The starting design is a 124-residue nanobody that lies along a strand of large ribosomal subunit protein uL24, from the PVC group, with its CDR3 against a neighbouring loop.

Target: MKMHVKRGDTVLVLSGADAGKTGKVLQVFPSQARAIVEGIRQVTRHLRKSQDYPKGAIIKKEAPLHVSKLKRQASAAKSVPPRPEKKAK

Starting nanobody: QVKLEESGGGSVQTGGSLRLTCAASGRTSSIYVIGWFRQAPGKEREFVSGIRTSPNEWGYADSVKGRFTISRDNAKNTVDLQMNSLKPEDTAIYYCAATDNAPLFFRRGEFYYWGQGTQVTVSS

Predicted complex (target, then binder):
Amino acid sequence: MKMHVKRGDTVLVLSGADAGKTGKVLQVFPSQARAIVEGIRQVTRHLRKSQDYPKGAIIKKEAPLHVSKLKRQASAAKSVPPRPEKKAK
Amino acid sequence: QVKLEESGGGSVQTGGSLRLTCAASGRTSSIYVIGWFRQAPGKEREFVSGIRTSPNEWGYADSVKGRFTISRDNAKNTVDLQMNSLKPEDTAIYYCAATDNAPLFFRRGEFYYWGQGTQVTVSS
């Protein structure tokens, strides 16, 4: 199934420790139905040896979360303000 | 349109310290990650340390963890690498690099902007 979120979307986190927070989708993993959202689920990871880190590396980054916990969000700035209240005369 | 300039390189003895600075100028609002890579003669560039502009996120190669500390100054658009307890194997040209790509695991192929490099030489 195709994902309802894509890289660059602003999303609301619906559940879990970060419920109510918003962030930009940094990466999606369609086969796992997961995404990385900026500022959400930050964890410390140890990276295995590779050409870029011959002895490995340690980083702090966002962990993936399942997209069922995400809702694509429109900007609140697009809301039309209510009309001013009628003043007594 | 982003320019990166390294400074602070030089020669020190084993056990010494140096502080490298990377100054970013130009269209810096698009920069997400700034990192340090190094290249010794006959070797490929390897990751040293990196820092994301926001939120406060970072990375260190295991070969330098505990000896090097990366920090940034958002007001000056600079990133510093404090290098303590230097060893001869730290001898290399150190490059500042930057990217607007995300998410990043600090792989060299993910960085689009590169400085010209600064030499660090650690003698025994």

All structures and binding outcomes here are computed rather than measured. Numbering is sequential along each chain, not by an antibody scheme, and residues are the binder's unless marked as the target's.

W58 in CDR2 and framework Y60 and D62 pair backbone to backbone with target K60, I58 and G56. In CDR3, F105 and F106 rest on target L47 and I59, and R108 forms a salt bridge with target D52. Each design is made from the best so far, the template.

The sequence containing W58E and E110D is predicted to bind far more loosely. W58 lay across target I58, I59 and K60, while E110 in CDR3 had no steady partner. The variant cannot be placed reliably, so lost aromatic packing in this pose is only a plausible cause.

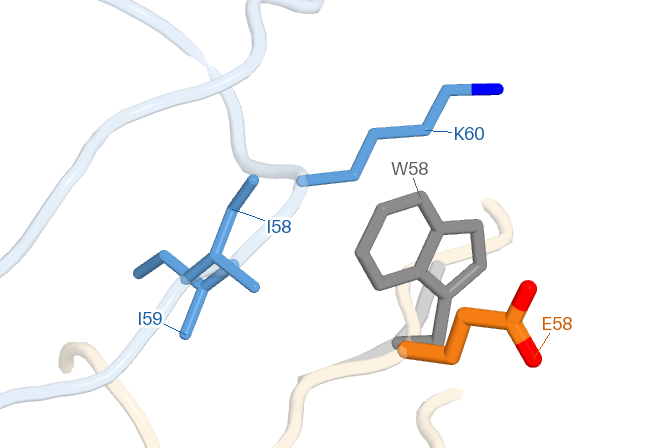
W58E laid onto the template's pose, with the old side chain gray, the new one orange and target I58, I59 and K60 blue. Here and below, any dashes link polar atoms that lie close in one sampled model; a bond that most other predictions lack is treated as absent in the text.

The binder with S54G and W58I, both in CDR2, is predicted to underperform the template. Position 54 only grazes the target either way. I58 keeps the backbone bond to target K60 but loses the tryptophan's packing. The pose shifts, and although E46 gains a salt bridge to target K55, F47 and R108 lose their bonds to target D52.

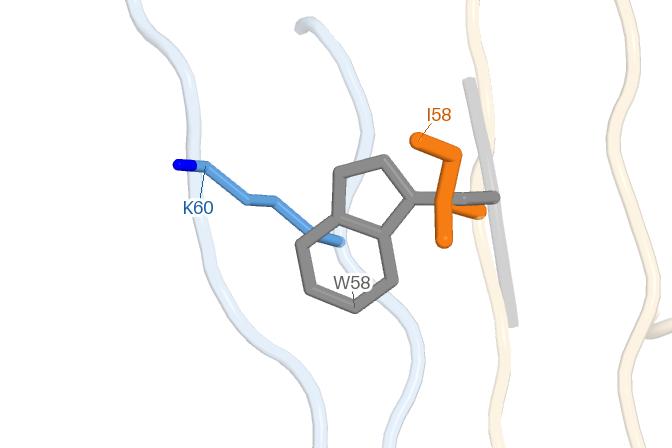
W58I beside target K60, with the old binder laid onto the new pose.

A quick look at N56T, E57L, A102S and F106V: they seem to hurt predicted binding badly, leaving no dependable pose. E57 had hydrogen-bonded to target Q42, which a leucine side chain cannot do, and valine offers target I59 less surface than F106 did. N56 and A102 had little contact, but none of the four can be singled out.

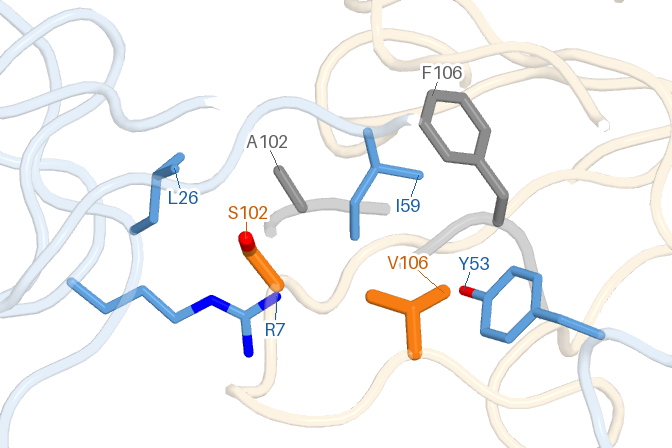
A102S and F106V with target R7, L26, Y53 and I59.

The N56D, G59M, P103H and F105N variant is expected to bind much more weakly than the template. Its placement is uncertain. Asparagine is a poor substitute for a ring against target L47, and methionine may crowd the spot where G59 in CDR2 skims target I58 and I59.

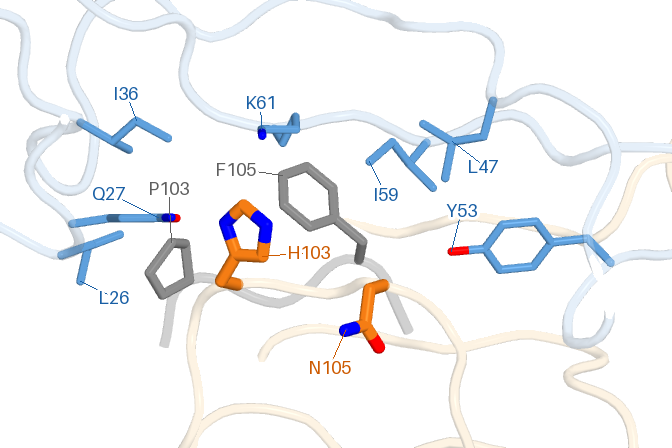
F105N and P103H laid onto the template's pose, among target residues including Q27, L47 and Y53.

The predicted outcome for P55V and G109R, against the template, is a gain, and both are carried forward. P55 in CDR2 had no stable contact, whereas valine settles on target L26 and Q27; position 109 in CDR3 stays free. The pose shifts, pairing the N56 backbone with target E62 while F47 and R108 give up their bonds to target D52. The new nonpolar contact is an attractive explanation, though the mutations came together.

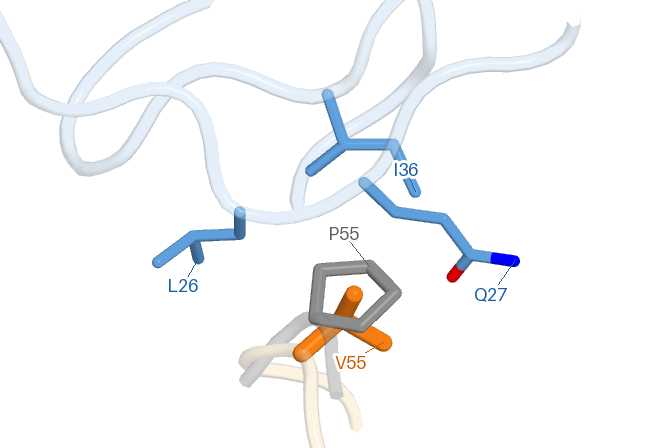
P55V with target L26, Q27 and I36, the old binder laid onto the new pose.

With S54Y and P103R, the sequence is modelled as binding far more loosely. S54 merely brushed target L26, and P103 in CDR3 had no regular partner. Both replacements are bulky, but with no trustworthy pose, the contacts do not explain the loss.

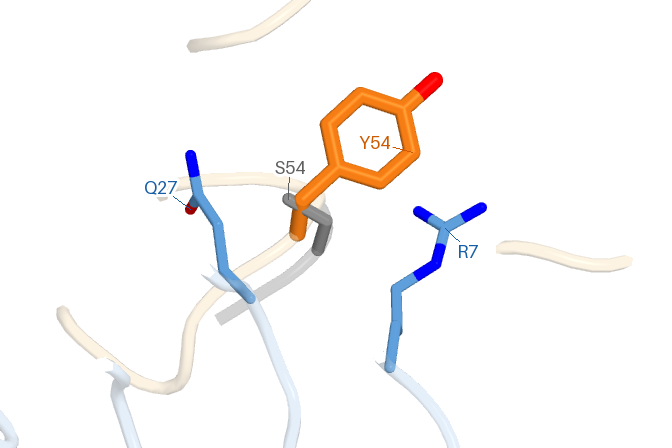
S54Y laid onto the template's pose near target R7 and Q27.

The binder carrying N56K and F105M falls short of the template in predicted binding. N56 held target E62 through hydrogen bonds and packing; lysine gives these up and hardly reaches target Q42 and K60. Methionine still meets target L47, and the shifted pose recovers some starting contacts. Letting go of target E62 may be the cost.

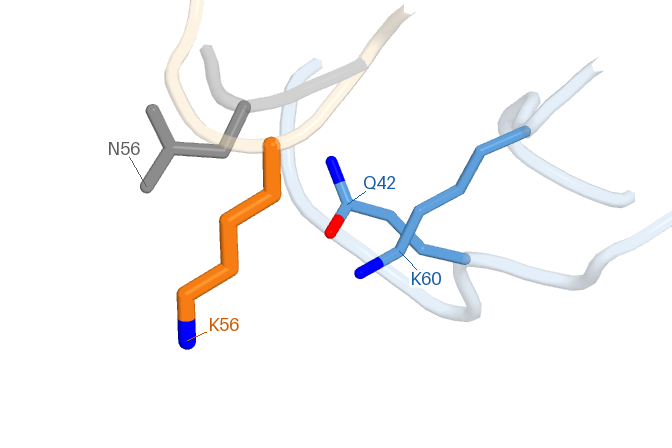
N56K near target Q42 and K60, with the old binder laid onto the new pose.

A second look at W58E and E110D, now on the V55 and R109 template: they seem to help predicted binding, and both are kept. Here W58 packed only against target K60, so there was presumably less to lose than at the start. Glutamate preserves the backbone bond and may suit this lysine-rich strand, though it forms no salt bridge. D110 stays unengaged, and N56 trades its backbone bond with target E62 for a hydrogen bond to target E38. The same pair can thus fare oppositely in different backgrounds.

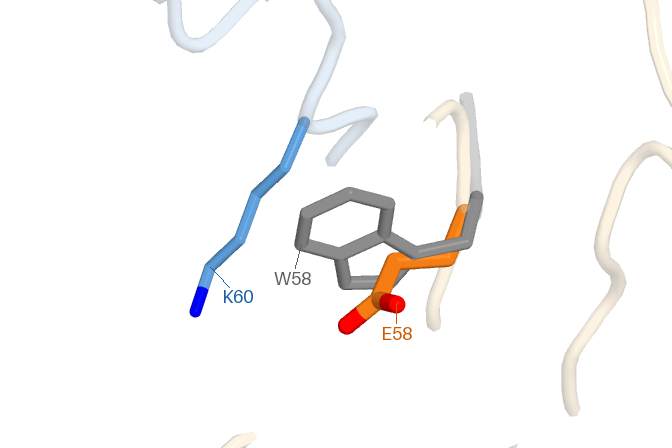
W58E beside target K60.

The E58D and F105L variant is expected to show far weaker binding than the template. Aspartate retains the backbone bond to target K60. Leucine touches target L47 but loses the ring's contact with target R45, and Y60 no longer packs against target I58. Thinner packing may contribute, though these changes look small for so large a drop.

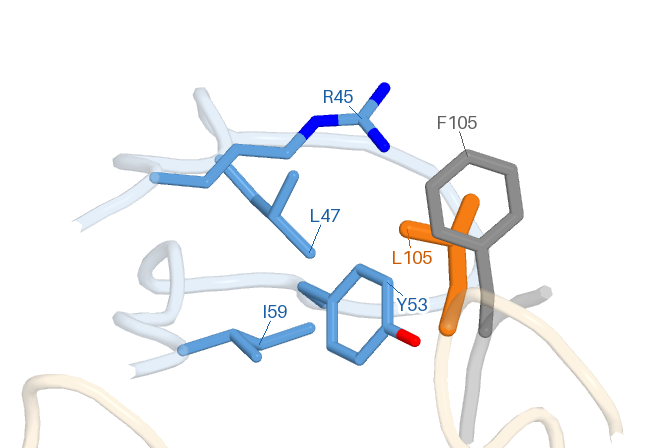
F105L with target R45, L47, Y53 and I59.

For S54F and R109N, the computed outcome is a large loss, with no settled pose. In the current template R109 has acquired a salt bridge to target D52, which neutral asparagine cannot keep. Phenylalanine also adds bulk where serine skirted target R7, L26 and Q27, so either mutation could be responsible.

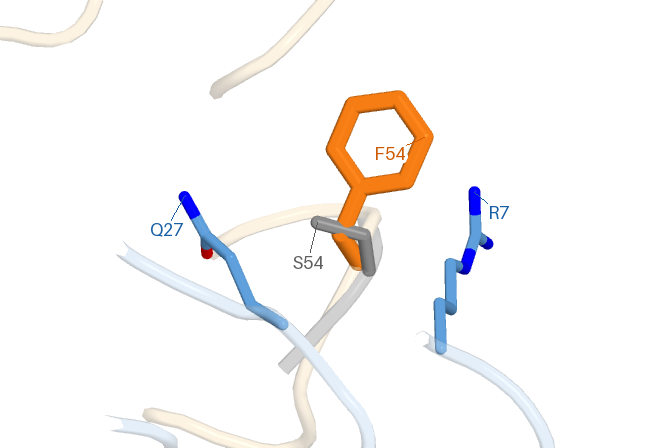
S54F laid onto the template's pose near target R7 and Q27.

The sequence containing N56T and R107K is predicted to bind much more loosely and cannot be positioned with confidence. N56 hydrogen-bonded to target E38 and E62, and the shorter, branched threonine may not reach them. In CDR3, lysine keeps the charge of R107 beside target D52 but lacks its flat guanidinium group.

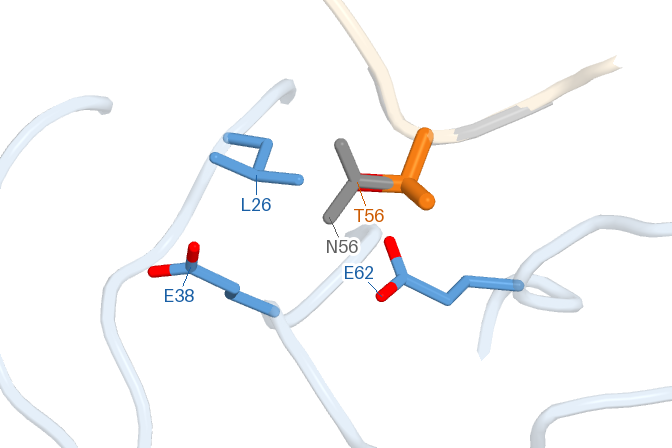
N56T with target L26, E38 and E62.

The binder with V55I and F105Y is computed to underperform the template. Isoleucine keeps target Q27 and I36 but loses target L26. Tyrosine retains the ring's packing, adds target I59 and hydrogen-bonds to target R45. Those additions do not rescue the design, perhaps because the larger side chains fit less comfortably.

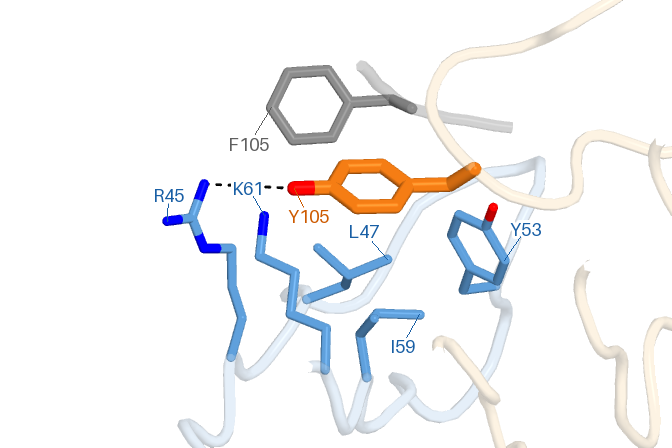
F105Y among target R45, L47, Y53, I59 and K61.

Taking P103R and L104A together, they seem to help predicted binding, and they join the template. Neither CDR3 position holds the target before or after, but neighbouring F105 gains contact with target I59. The benefit may be indirect, through how the loop presents that ring.

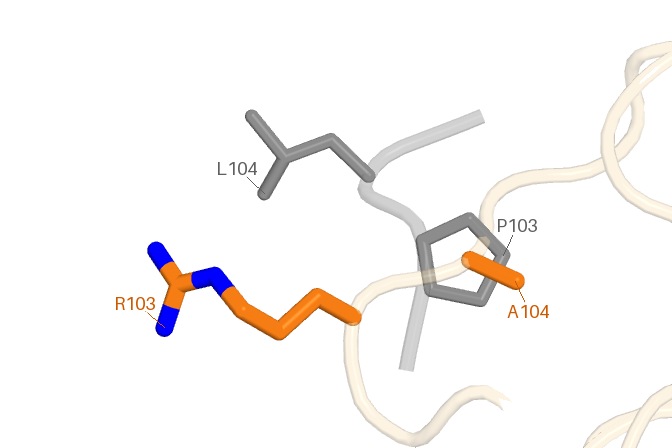
P103R and L104A, with no target residue near enough to draw.

The V55L and R107Y variant is expected to bind more weakly than the template. Leucine stays on target I36 but exchanges target Q27 for L26. Tyrosine keeps contact with target D52 and adds target Y53, yet removes a positive charge beside the aspartate, which may outweigh the extra surface.

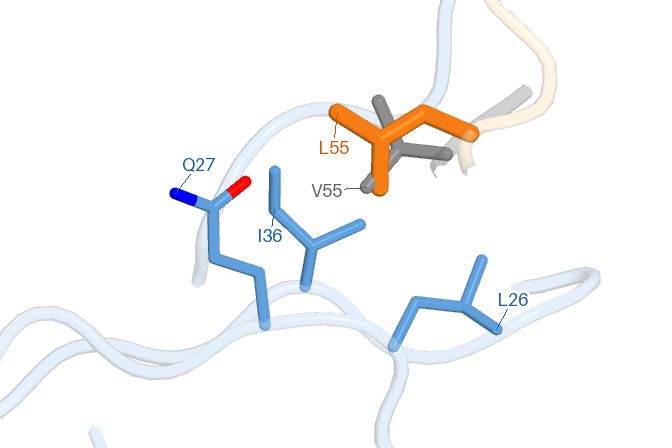
V55L with target L26, Q27 and I36.

Against the template, the predicted outcome for S54R and G59T is a heavy loss. No reliable pose emerges, and both original residues made only glancing contacts. G59 lies between two residues that pair with the target strand, so threonine, like methionine earlier, may obstruct that close approach; the arginine could also contribute.

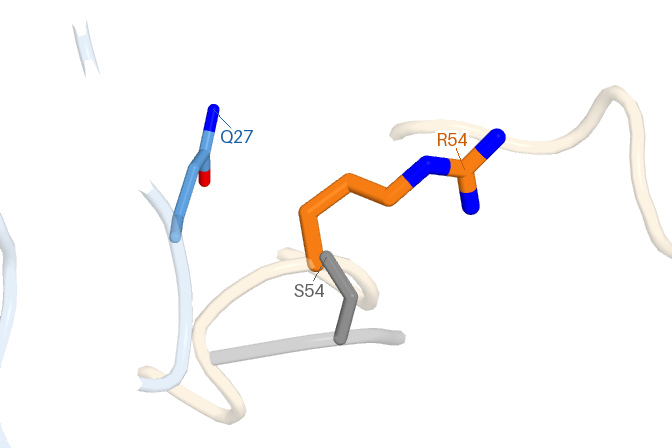
S54R laid onto the template's pose near target Q27.

The sequence containing N56Y and R107H is modelled as binding more loosely. Tyrosine spreads over target K60, K61 and E62, and a backbone bond replaces asparagine's hydrogen bond to that glutamate. Histidine touches target Y53 as well as D52 but is mostly neutral. Broader packing may be a poor exchange for the polar interactions given up.

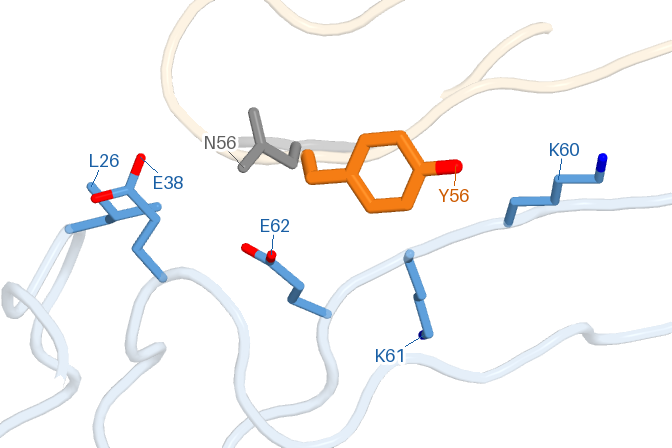
N56Y with target L26, E38, K60, K61 and E62.

The binder with I34T, S54Y, D100T and Y112D is predicted to outbind the template, and replaces it. Where serine brushed target L26 and Q27, tyrosine lies against target R83 in the C-terminal tail, and R103 now reaches target K89. Position 34 in CDR1 and positions 100 and 112 in CDR3 have no steady contact either way. Aromatic rings pack well on arginine, but Y54 and R103 fared badly together earlier, so any benefit presumably depends on the other mutations now present.

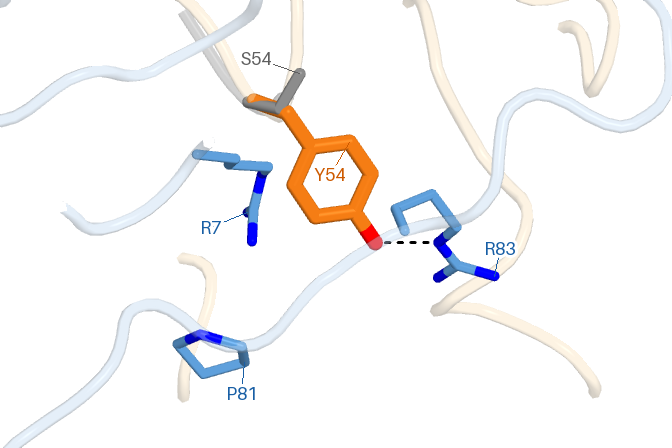
S54Y with target R7, P81 and R83, the old binder laid onto the new pose.

This last design is the best overall, with a confidently modelled interface and predicted binding far better than the start. It carries I34T, S54Y, P55V, W58E, D100T, P103R, L104A, G109R, E110D and Y112D.

Final nanobody: QVKLEESGGGSVQTGGSLRLTCAASGRTSSIYVTGWFRQAPGKEREFVSGIRTYVNEEGYADSVKGRFTISRDNAKNTVDLQMNSLKPEDTAIYYCAATTNARAFFRRRDFDYWGQGTQVTVSS

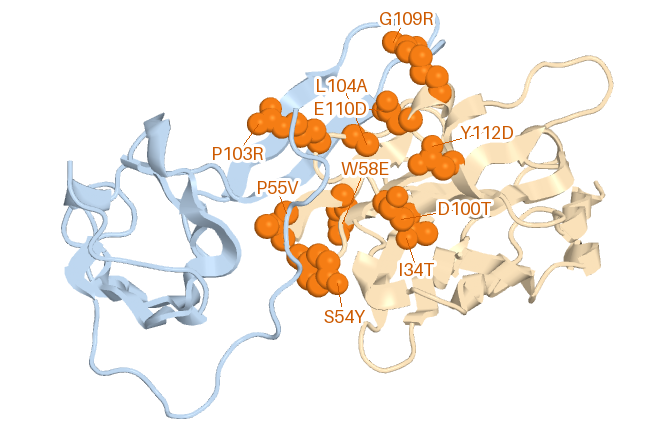
The final complex, with the target pale blue, the binder pale orange and side chains that differ from the start as orange spheres.

The predictions favor a binder whose positions 56, 58, 60 and 62 pair by backbone with target E62, K60, I58 and G56. Around that spine they favor a compact hydrophobic valine at 55 against target Q27 and I36, a hydrogen-bonding asparagine at 56, and glycine at 59. In CDR3 they favor phenylalanines at 105 and 106 on target L47, Y53 and I59, and arginines at 107 and 109 beside target D52. Y32, Y54 and R103 extend the interface onto the target's tail.

They lean against enlarging 55 or 59, replacing N56 or F105, or giving up the arginines near target D52, even when a substitute adds contacts. Each of those mutations came with others, so these preferences are inferences. Glutamate at 58 and tyrosine at 54 are favored only in the later backgrounds, and should not be assumed to transfer without them.